A proline on a helix of the target, a bacterial N-acetyltransferase domain-containing protein, presents its ring to a cluster of nonpolar side chains on a 94-residue minibinder.

Target sequence: MPVLTHRLARLDDLPDLRSLMQRAIEGLQRGYLTPAQIRTSHKVMGLDTQLVHDQSYFIVEREGRIAGCGGWSWRATLFGGDDSVVARAPAALDPTTDAARIRAMYTDPAFVRQGVGSAIIALCEGAARAHGFRRAEMMATLAGVPLYTAHGYRPIEPFTTDPIDGVTVPLIRMGKDLA

Starting binder: SEYDDEGLFDDLNADELDAEEQAFYNDLVFFFDEDEFTEELYEEFMEALEEIARLIKRAYEKGKITKEEFEEMMRQVRRVAKASKKKLEDVLAQ

Here is the predicted structure of the unmutated complex.
């Protein structure tokens, strides 16, 4: 009987994580984005290796395979990976007043309906609570709204990325009280 | 106001989905088993989408997004809402 396990991501995991993120983006967005538009989505989203260095990025595995990943941060950056055009804000947040950031959540389409996304959310929320945070926030695509709503997140503020090759990515900042 | 975000969902006809709506519907099937997508959860989604629509309208009124961005975001909100309604209808038809 397969059981989900989890661990912190390491730098050696990066090639596998990038491959998973590509499959996740393409699997969720197929049908209405061109390959060029999918590549542009990677410029807005993707892995920020600061999360790996901070030891705040989780991998969830099933039967020795990476099923999903996601992380959190005590830093101000709201979204975007290493290749993102989105500005970095590395300054530490104040856990008593600021929300922890949930970032870079991806589930491999091959591991559907196995609780992978929920496991990652729970790990991130638990780590944020242990670090003193009482709220969490993320930048969600519209496709992700149903998942985060089911986990108690509510919308705060819309955001639209600057166009890249004529493509914008609508995002919604969503938040939840952790206590 | 020129836009009524509470009326945005009044005329959703989920009988037929276009390609983008079908892709979003497939995401809902992907993430939720049929017994997980309840009428209560659907109502929570619709409340969230209504709040998102209000936030988008407010951002447009404050000049934070262009008219083109506003229209695209509202169109996508409607697509999500329509796919969610179709999912609920399919669950209830069983």
């Amino acid at each position: 009987m397969p059981v989900l396990t989890h661990r912190l991501a390491r730098l050696d995991d990066l090639p596998d994580l990038r491959s998973l993120m590509q499959r996740a983006i393409e699997g969720l967005q197929r049908g209405y984005l061109t390959p060029a538009q999918i590549r542009t989505s990677h410029k807005v989203m993707g892995l920020d290796t600061q999360l790996v260095h901070d030891q705040s990025y989780f991998i969830v595995e099933r039967e020795g395979r990476i099923a999903g990943c996601g992380g959190w941060s005590w830093r101000a950056t709201l979204f975007g990976g290493d290749d993102s055009v989105v500005a970095r804000a590395p300054a530490a947040l104040d856990p008593t007043t600021d929300a922890a950031r949930i970032r870079a959540m991806y589930t491999d389409p091959a591991f559907v309906r196995q609780g992978v996304g929920s496991a990652i959310i729970a790990l991130c929320e638990g780590a944020a609570r242990a670090h003193g945070f009482r709220r969490a926030e993320m930048m969600a695509t519209l496709a992700g709204v149903p998942l985060y709503t089911a986990h108690g997140y509510r919308p705060i503020e819309p955001f639209t990325t600057d166009p890249i090759d004529g493509v914008t990515v609508p995002l919604i900042r969503m938040g939840k009280d952790l206590a | 106001s020129e836009y009524d975000d509470e009326g945005l969902f009044d005329d959703l006809n989920a009988d037929e989905l276009d390609a983008e709506e079908q892709a979003f519907y497939n995401d809902l099937v992907f993430f939720f088993d049929e017994d997980e997508f309840t009428e209560e959860l659907y109502e929570e989604f619709m409340e969230a989408l209504e709040e998102i629509a209000r936030l988008i309208k407010r951002a447009y009124e404050k000049g934070k997004i262009t008219k083109e961005e506003f229209e695209e975001m509202m169109r996508q909100v409607r697509r999500v809402a329509k796919a969610s309604k179709k999912k609920l209808e399919d669950v209830l038809a069983q």

That proline is P146. The binder's first helix lies beside it, the second covers a target strand bearing P155 and P158, and the third reaches target L142 and T160. All structures and effects described here come from computation, not experiment. Mutated positions always belong to the binder, and the residues they touch belong to the target.

Round 1 changes F to I at loop position 32, which rests on P146, and I to G at position 52 in helix 2, which meets V145, P155 and I172. Consider this pair, which tends to leave predicted binding alone. Both positions lose most or all of their contact, but new packing by binder E20 and A48 may compensate. The start remains the working design.

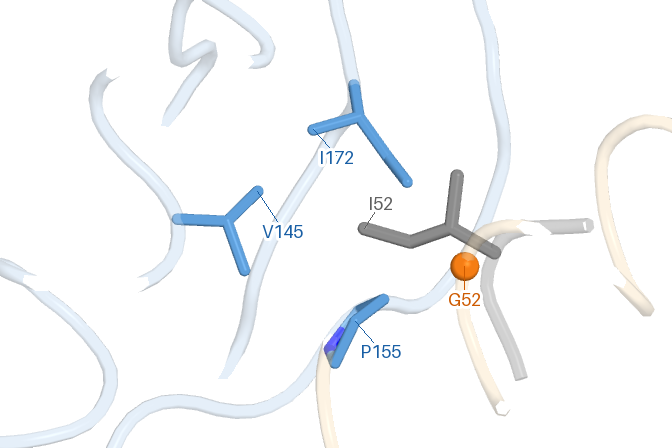
I to G at position 52 near V145, P155 and I172, with the old side chain gray, the new residue orange and target residues blue. Throughout, dashed lines are the polar contacts of just the one model drawn; some don't hold up in repeat predictions, and the text doesn't count them.

Round 2 changes E to V at position 20 in helix 1, which has no steady partner, and E to F at position 51 in helix 2, on P155. The modelled mutant looks like a wash. V20 reaches G31 and Y32 while F51 keeps P155, so extra nonpolar surface here seems to add little.

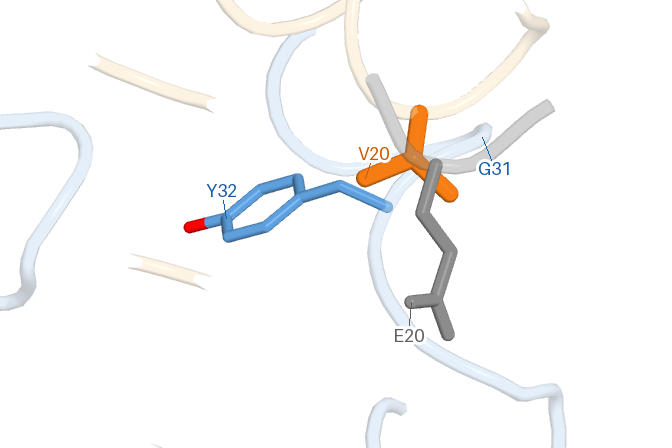
E to V at position 20, with target G31 and Y32.

Round 3 changes E to N at position 51, on P155, and L to K at position 55, which spans P155, I156 and P158. With these mutations, affinity is expected to decrease. Those contacts persist, but binder D33 loses its salt bridge to R113. Lysine's charge may be poorly suited to this nonpolar stretch.

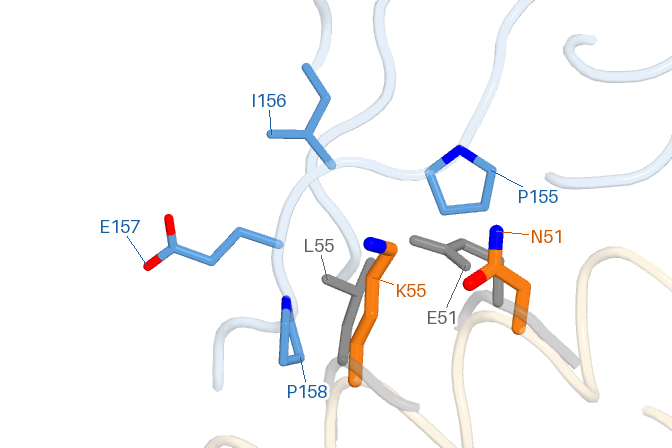
L to K at position 55 and E to N at position 51, with target P155 through P158.

Round 4 changes E to T at the unengaged position 20, and V to A at position 80 in helix 3, against L142. This combination tends to leave computed binding unchanged. T20 hydrogen-bonds to the G31 backbone, perhaps offsetting the contact that the shorter A80 gives up.

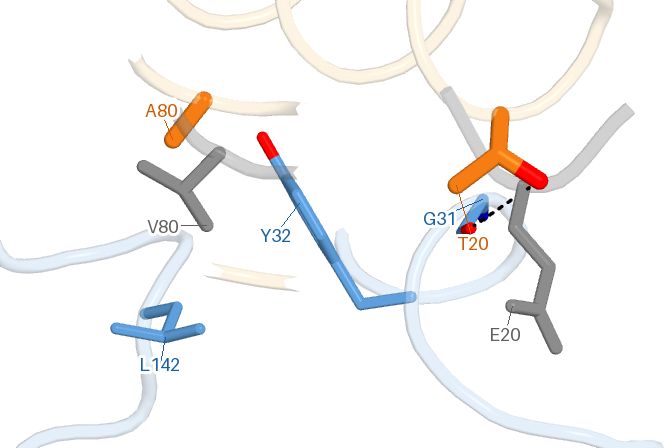
E to T at position 20 and V to A at position 80, with target G31, Y32 and L142.

Round 5 changes A to R at position 19 and A to P at position 23, where helix 1 grazes R30, G31 and Y32. Honestly, the prediction looks like a draw. R19 still only brushes G31, and P23 settles on Y32, a gain that proline's strain on a helix might cancel.

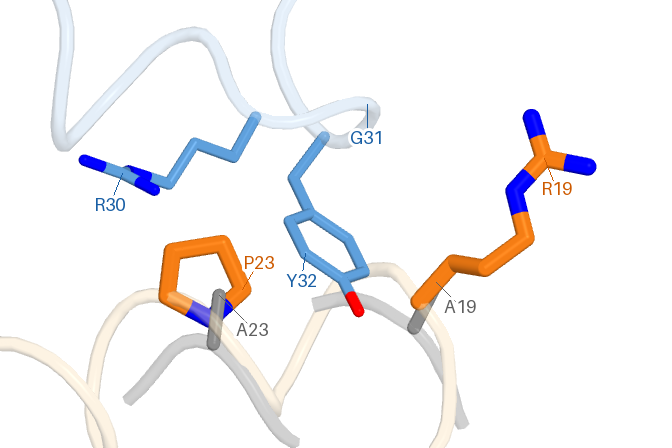
A to P at position 23 and A to R at position 19, with target R30, G31 and Y32.

Round 6 alters helix 2: F to T at position 45, on P146; A to R at position 48, just reaching T149 and P155; and I to W at position 52, among V145, P155 and I172. In this event, predicted affinity falls. T45 leaves P146, R48 brings its positive charge close to R154, and the D33 salt bridge disappears. W52 adds L142, but repulsion, lost packing or crowding could outweigh that.

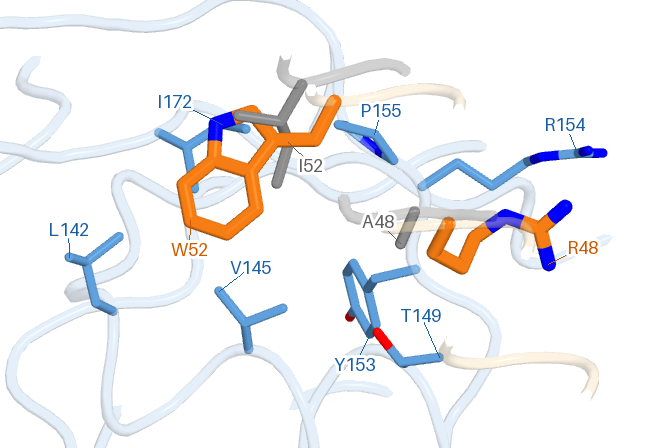
I to W at position 52 and A to R at position 48, with target residues including V145, R154 and I172.

Round 7 changes E to S at position 44 and A to S at position 48, both skimming T149, and L to F at position 55, over P155, I156 and P158. Consider this trio, which tends to worsen modelled binding. S48 hydrogen-bonds to R154 and F55 adds E157, so the contacts do not explain the decline.

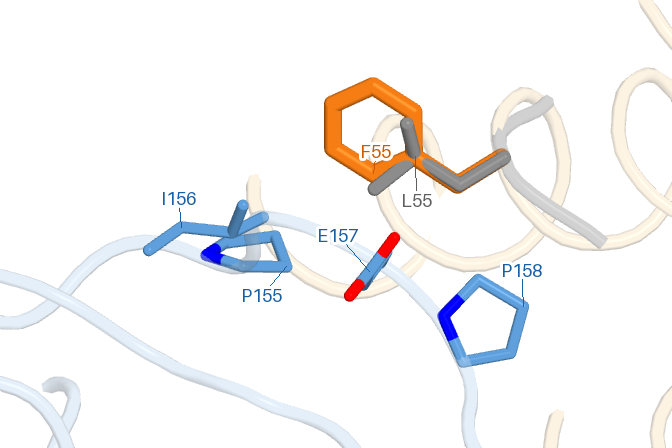
L to F at position 55, with target P155 through P158.

Round 8 touches every helix: F to E at position 24, on A143 and P146; I to F at position 52, on V145, P155 and I172; and M to V at position 73, on P158 and P170. The mutant looks like a large step backward in prediction, and cannot be placed reliably on the target. A charge facing nonpolar surface, crowding at 52 and a shorter reach at 73 are all possible causes.

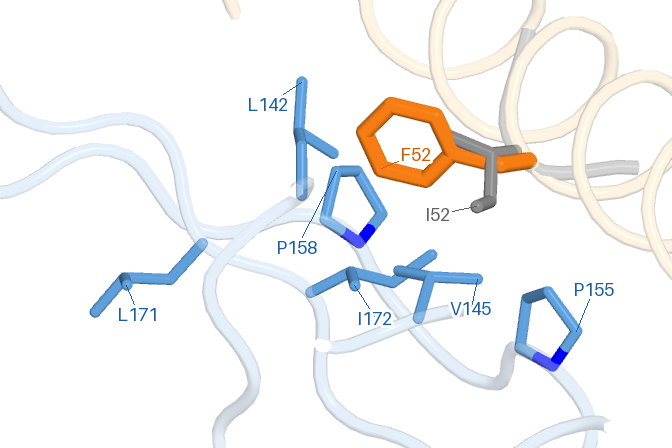
I to F at position 52, with target residues including V145, P155 and I172.

Round 9 changes F to Y at position 30 in helix 1, against target L28, P109 and V112, and F to L at position 31, which lacks a steady partner. With both, computed affinity stays about level. Y30 only grazes R113, while L31 finds P146 and L147, possibly an even trade.

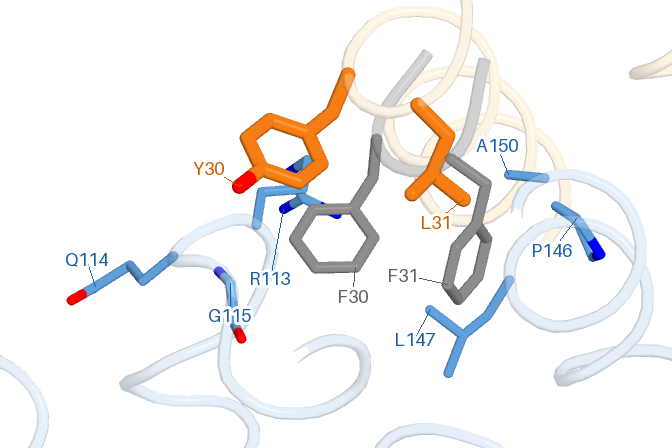
F to Y at position 30 and F to L at position 31 near target R113, P146 and L147, with the old binder overlaid on the new pose.

Round 10 changes E to L at the free position 20 and F to L at position 32, on P146. This pairing tends to make little difference to predicted binding. L20 brushes G31 and the D33 salt bridge is lost. L32 covers P146 and L147, suggesting that an aromatic ring is optional here.

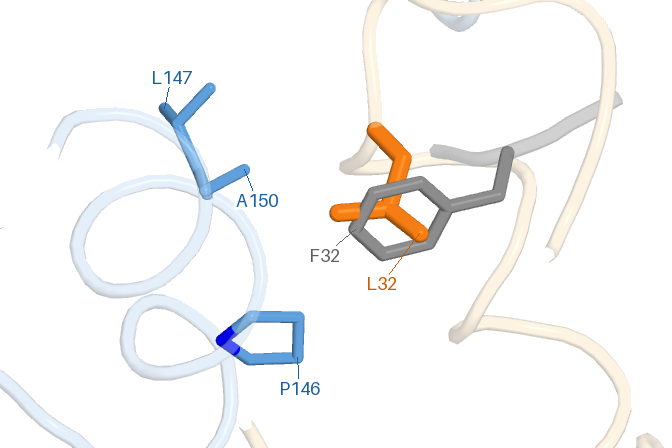
F to L at position 32, with target P146, L147 and A150.

Round 11 changes L to I at position 28, on P146; E to H at position 51, on P155; and V to L at position 77, at the edge of L142. The modelled result looks like a wash. H51 and L77 keep their partners, while I28 lets go of P146, a contact that seems dispensable.

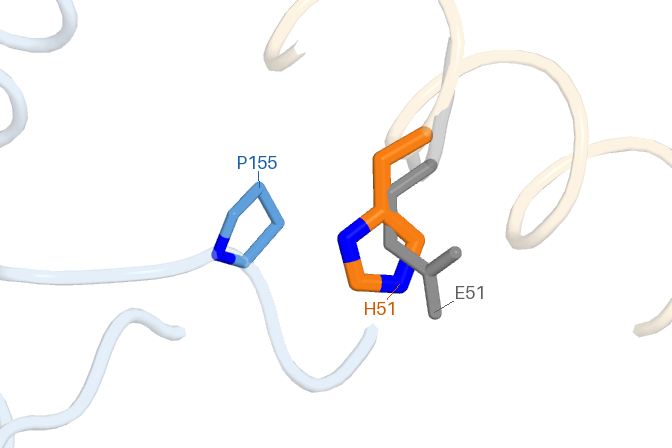
E to H at position 51, with target P155.

Round 12 changes F to W at position 30, on target L28, P109 and V112; F to Q at the unengaged position 31; and A to V at position 48, lightly touching T149 and P155. Given these mutations, affinity is expected to increase, and this becomes the working design. The W30 backbone hydrogen-bonds to that of R113, Q31 bonds to the A143 backbone, and V48 lies against T149, R154 and P155. Any of these may help, despite the loss of the D33 salt bridge.

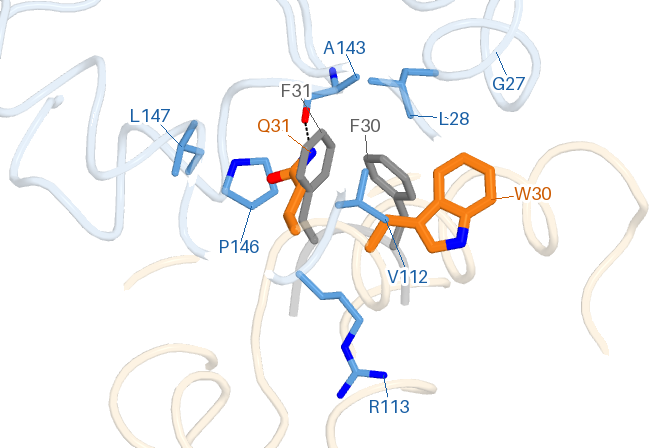
F to W at position 30 and F to Q at position 31, with target residues including L28, V112, R113 and A143.

Round 13 changes W to F at position 30, on target L28, V112 and R113, and V to L at position 80, now scarcely reaching L142. Consider this pair, which greatly improves predicted binding and is carried forward. F30 keeps the backbone bond and nestles among target L28, T107, D108, P109, F111 and V112, while L80 spans L142 and P146. The smaller ring may fit the loop better, or the longer leucine may fill a gap.

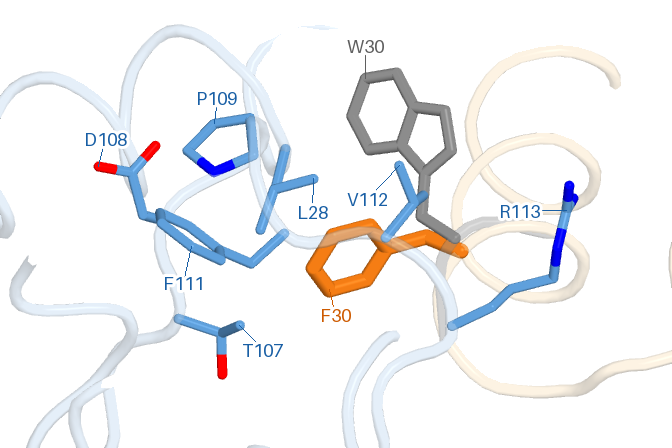
W to F at position 30, with target residues including L28, P109, F111 and R113.

Round 14 changes D to Y at position 27 in helix 1, loosely touching target L28, Y32 and A143, and Q to F at position 31, now grazing L147. Honestly, the computed mutant looks no different, and it is set aside. Y27 presses on all three partners and bonds to the target L28 backbone, and F31 meets L147. The contacts leave the lack of gain unexplained.

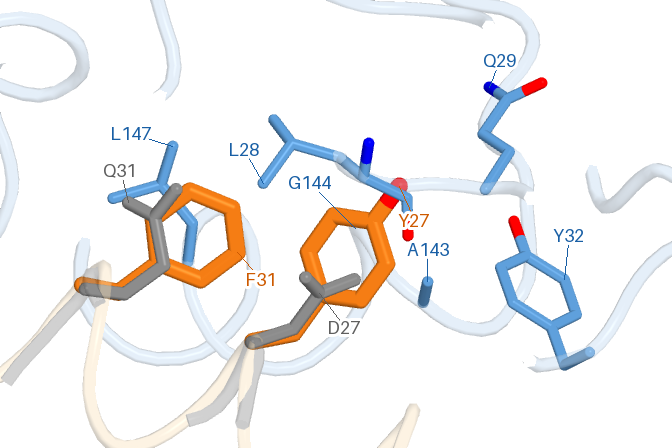
D to Y at position 27 and Q to F at position 31, with target residues including L28, Y32, A143 and L147.

Round 15 changes F to A at position 30, seated in the loop around P109, and V to A at position 48, on T149, R154 and P155. After these truncations, affinity is predicted to stay put, and the working design stands. Much packing vanishes, yet A30 retains V112 and the R113 backbone bond. That bond may matter more than the ring.

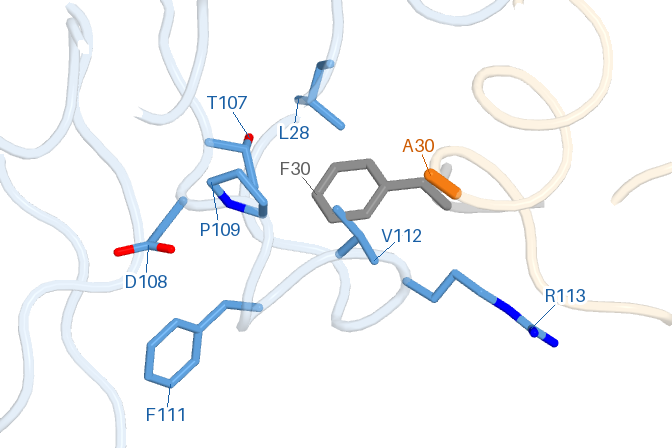
F to A at position 30, with target residues including P109, V112 and R113.

Round 16 alters helix 3: E to L at position 69, on T160; E to S at position 72, brushing Q37; and V to Y at position 77, on L142. This set tends to weaken modelled binding. L69 and Y77 keep their partners and S72 has none, but the binder shifts, taking its F24 off L142 and A143. Tyrosine's bulk may force the move.

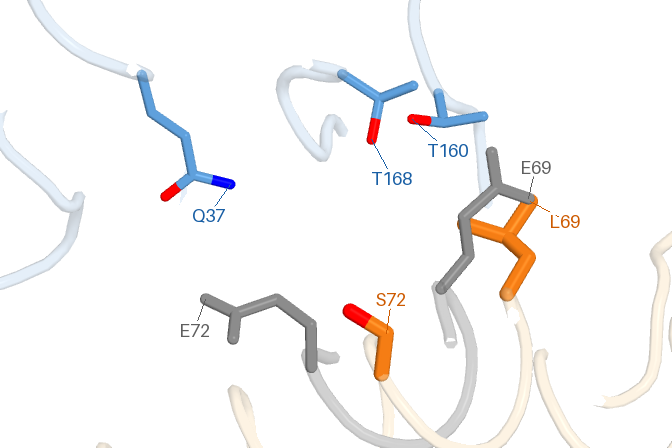
E to L at position 69 and E to S at position 72, with target Q37, T160 and T168.

Round 17 changes D to I at position 27, loosely touching target L28, Y32 and A143, and F to I at position 45, on V145, P146 and T149. The mutant looks like an improvement in prediction and is kept. I27 fits against all three neighbors, I45 retains P146 and T149, and binder F32 gains L147. Replacing a charge beside nonpolar surface may help, although the tyrosine variant suggests that shape, or the change at 45, also matters.

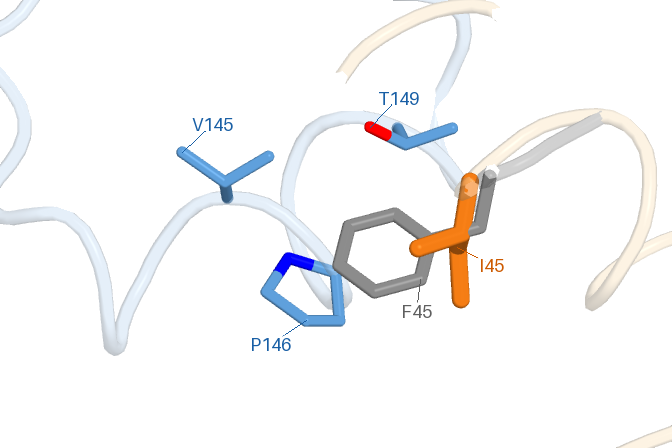
F to I at position 45, with target V145, P146 and T149.

This design is the best overall, with a confidently modelled interface and far better predicted binding than the start. It carries I27, Q31, I45, V48 and L80, with F restored at position 30.

Final binder: SEYDDEGLFDDLNADELDAEEQAFYNILVFQFDEDEFTEELYEEIMEVLEEIARLIKRAYEKGKITKEEFEEMMRQVRRLAKASKKKLEDVLAQ

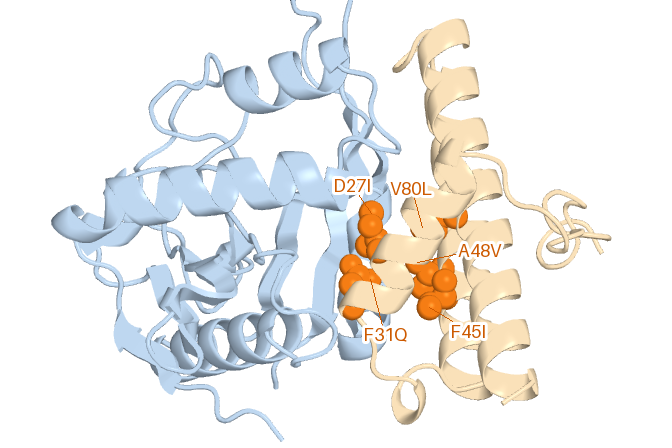
The final complex, with the target pale blue, the binder pale orange and side chains that differ from the start as orange spheres.

The predictions favor a largely nonpolar binder face, though no mutation is tested alone. Binder F24, F32, I45 and L80 gather around the target helix bearing P146, with I27 reaching Y32 and A143. Aliphatic V48, I52, L55 and M73 cover the target strands. Binder position 30 bonds to the R113 backbone with or without a ring, and Q31 offers an amide to the A143 backbone. The predictions disfavor combinations that put charge at 24, 48 or 55, aromatic bulk at 52, 55 or 77, or a small polar residue at 45.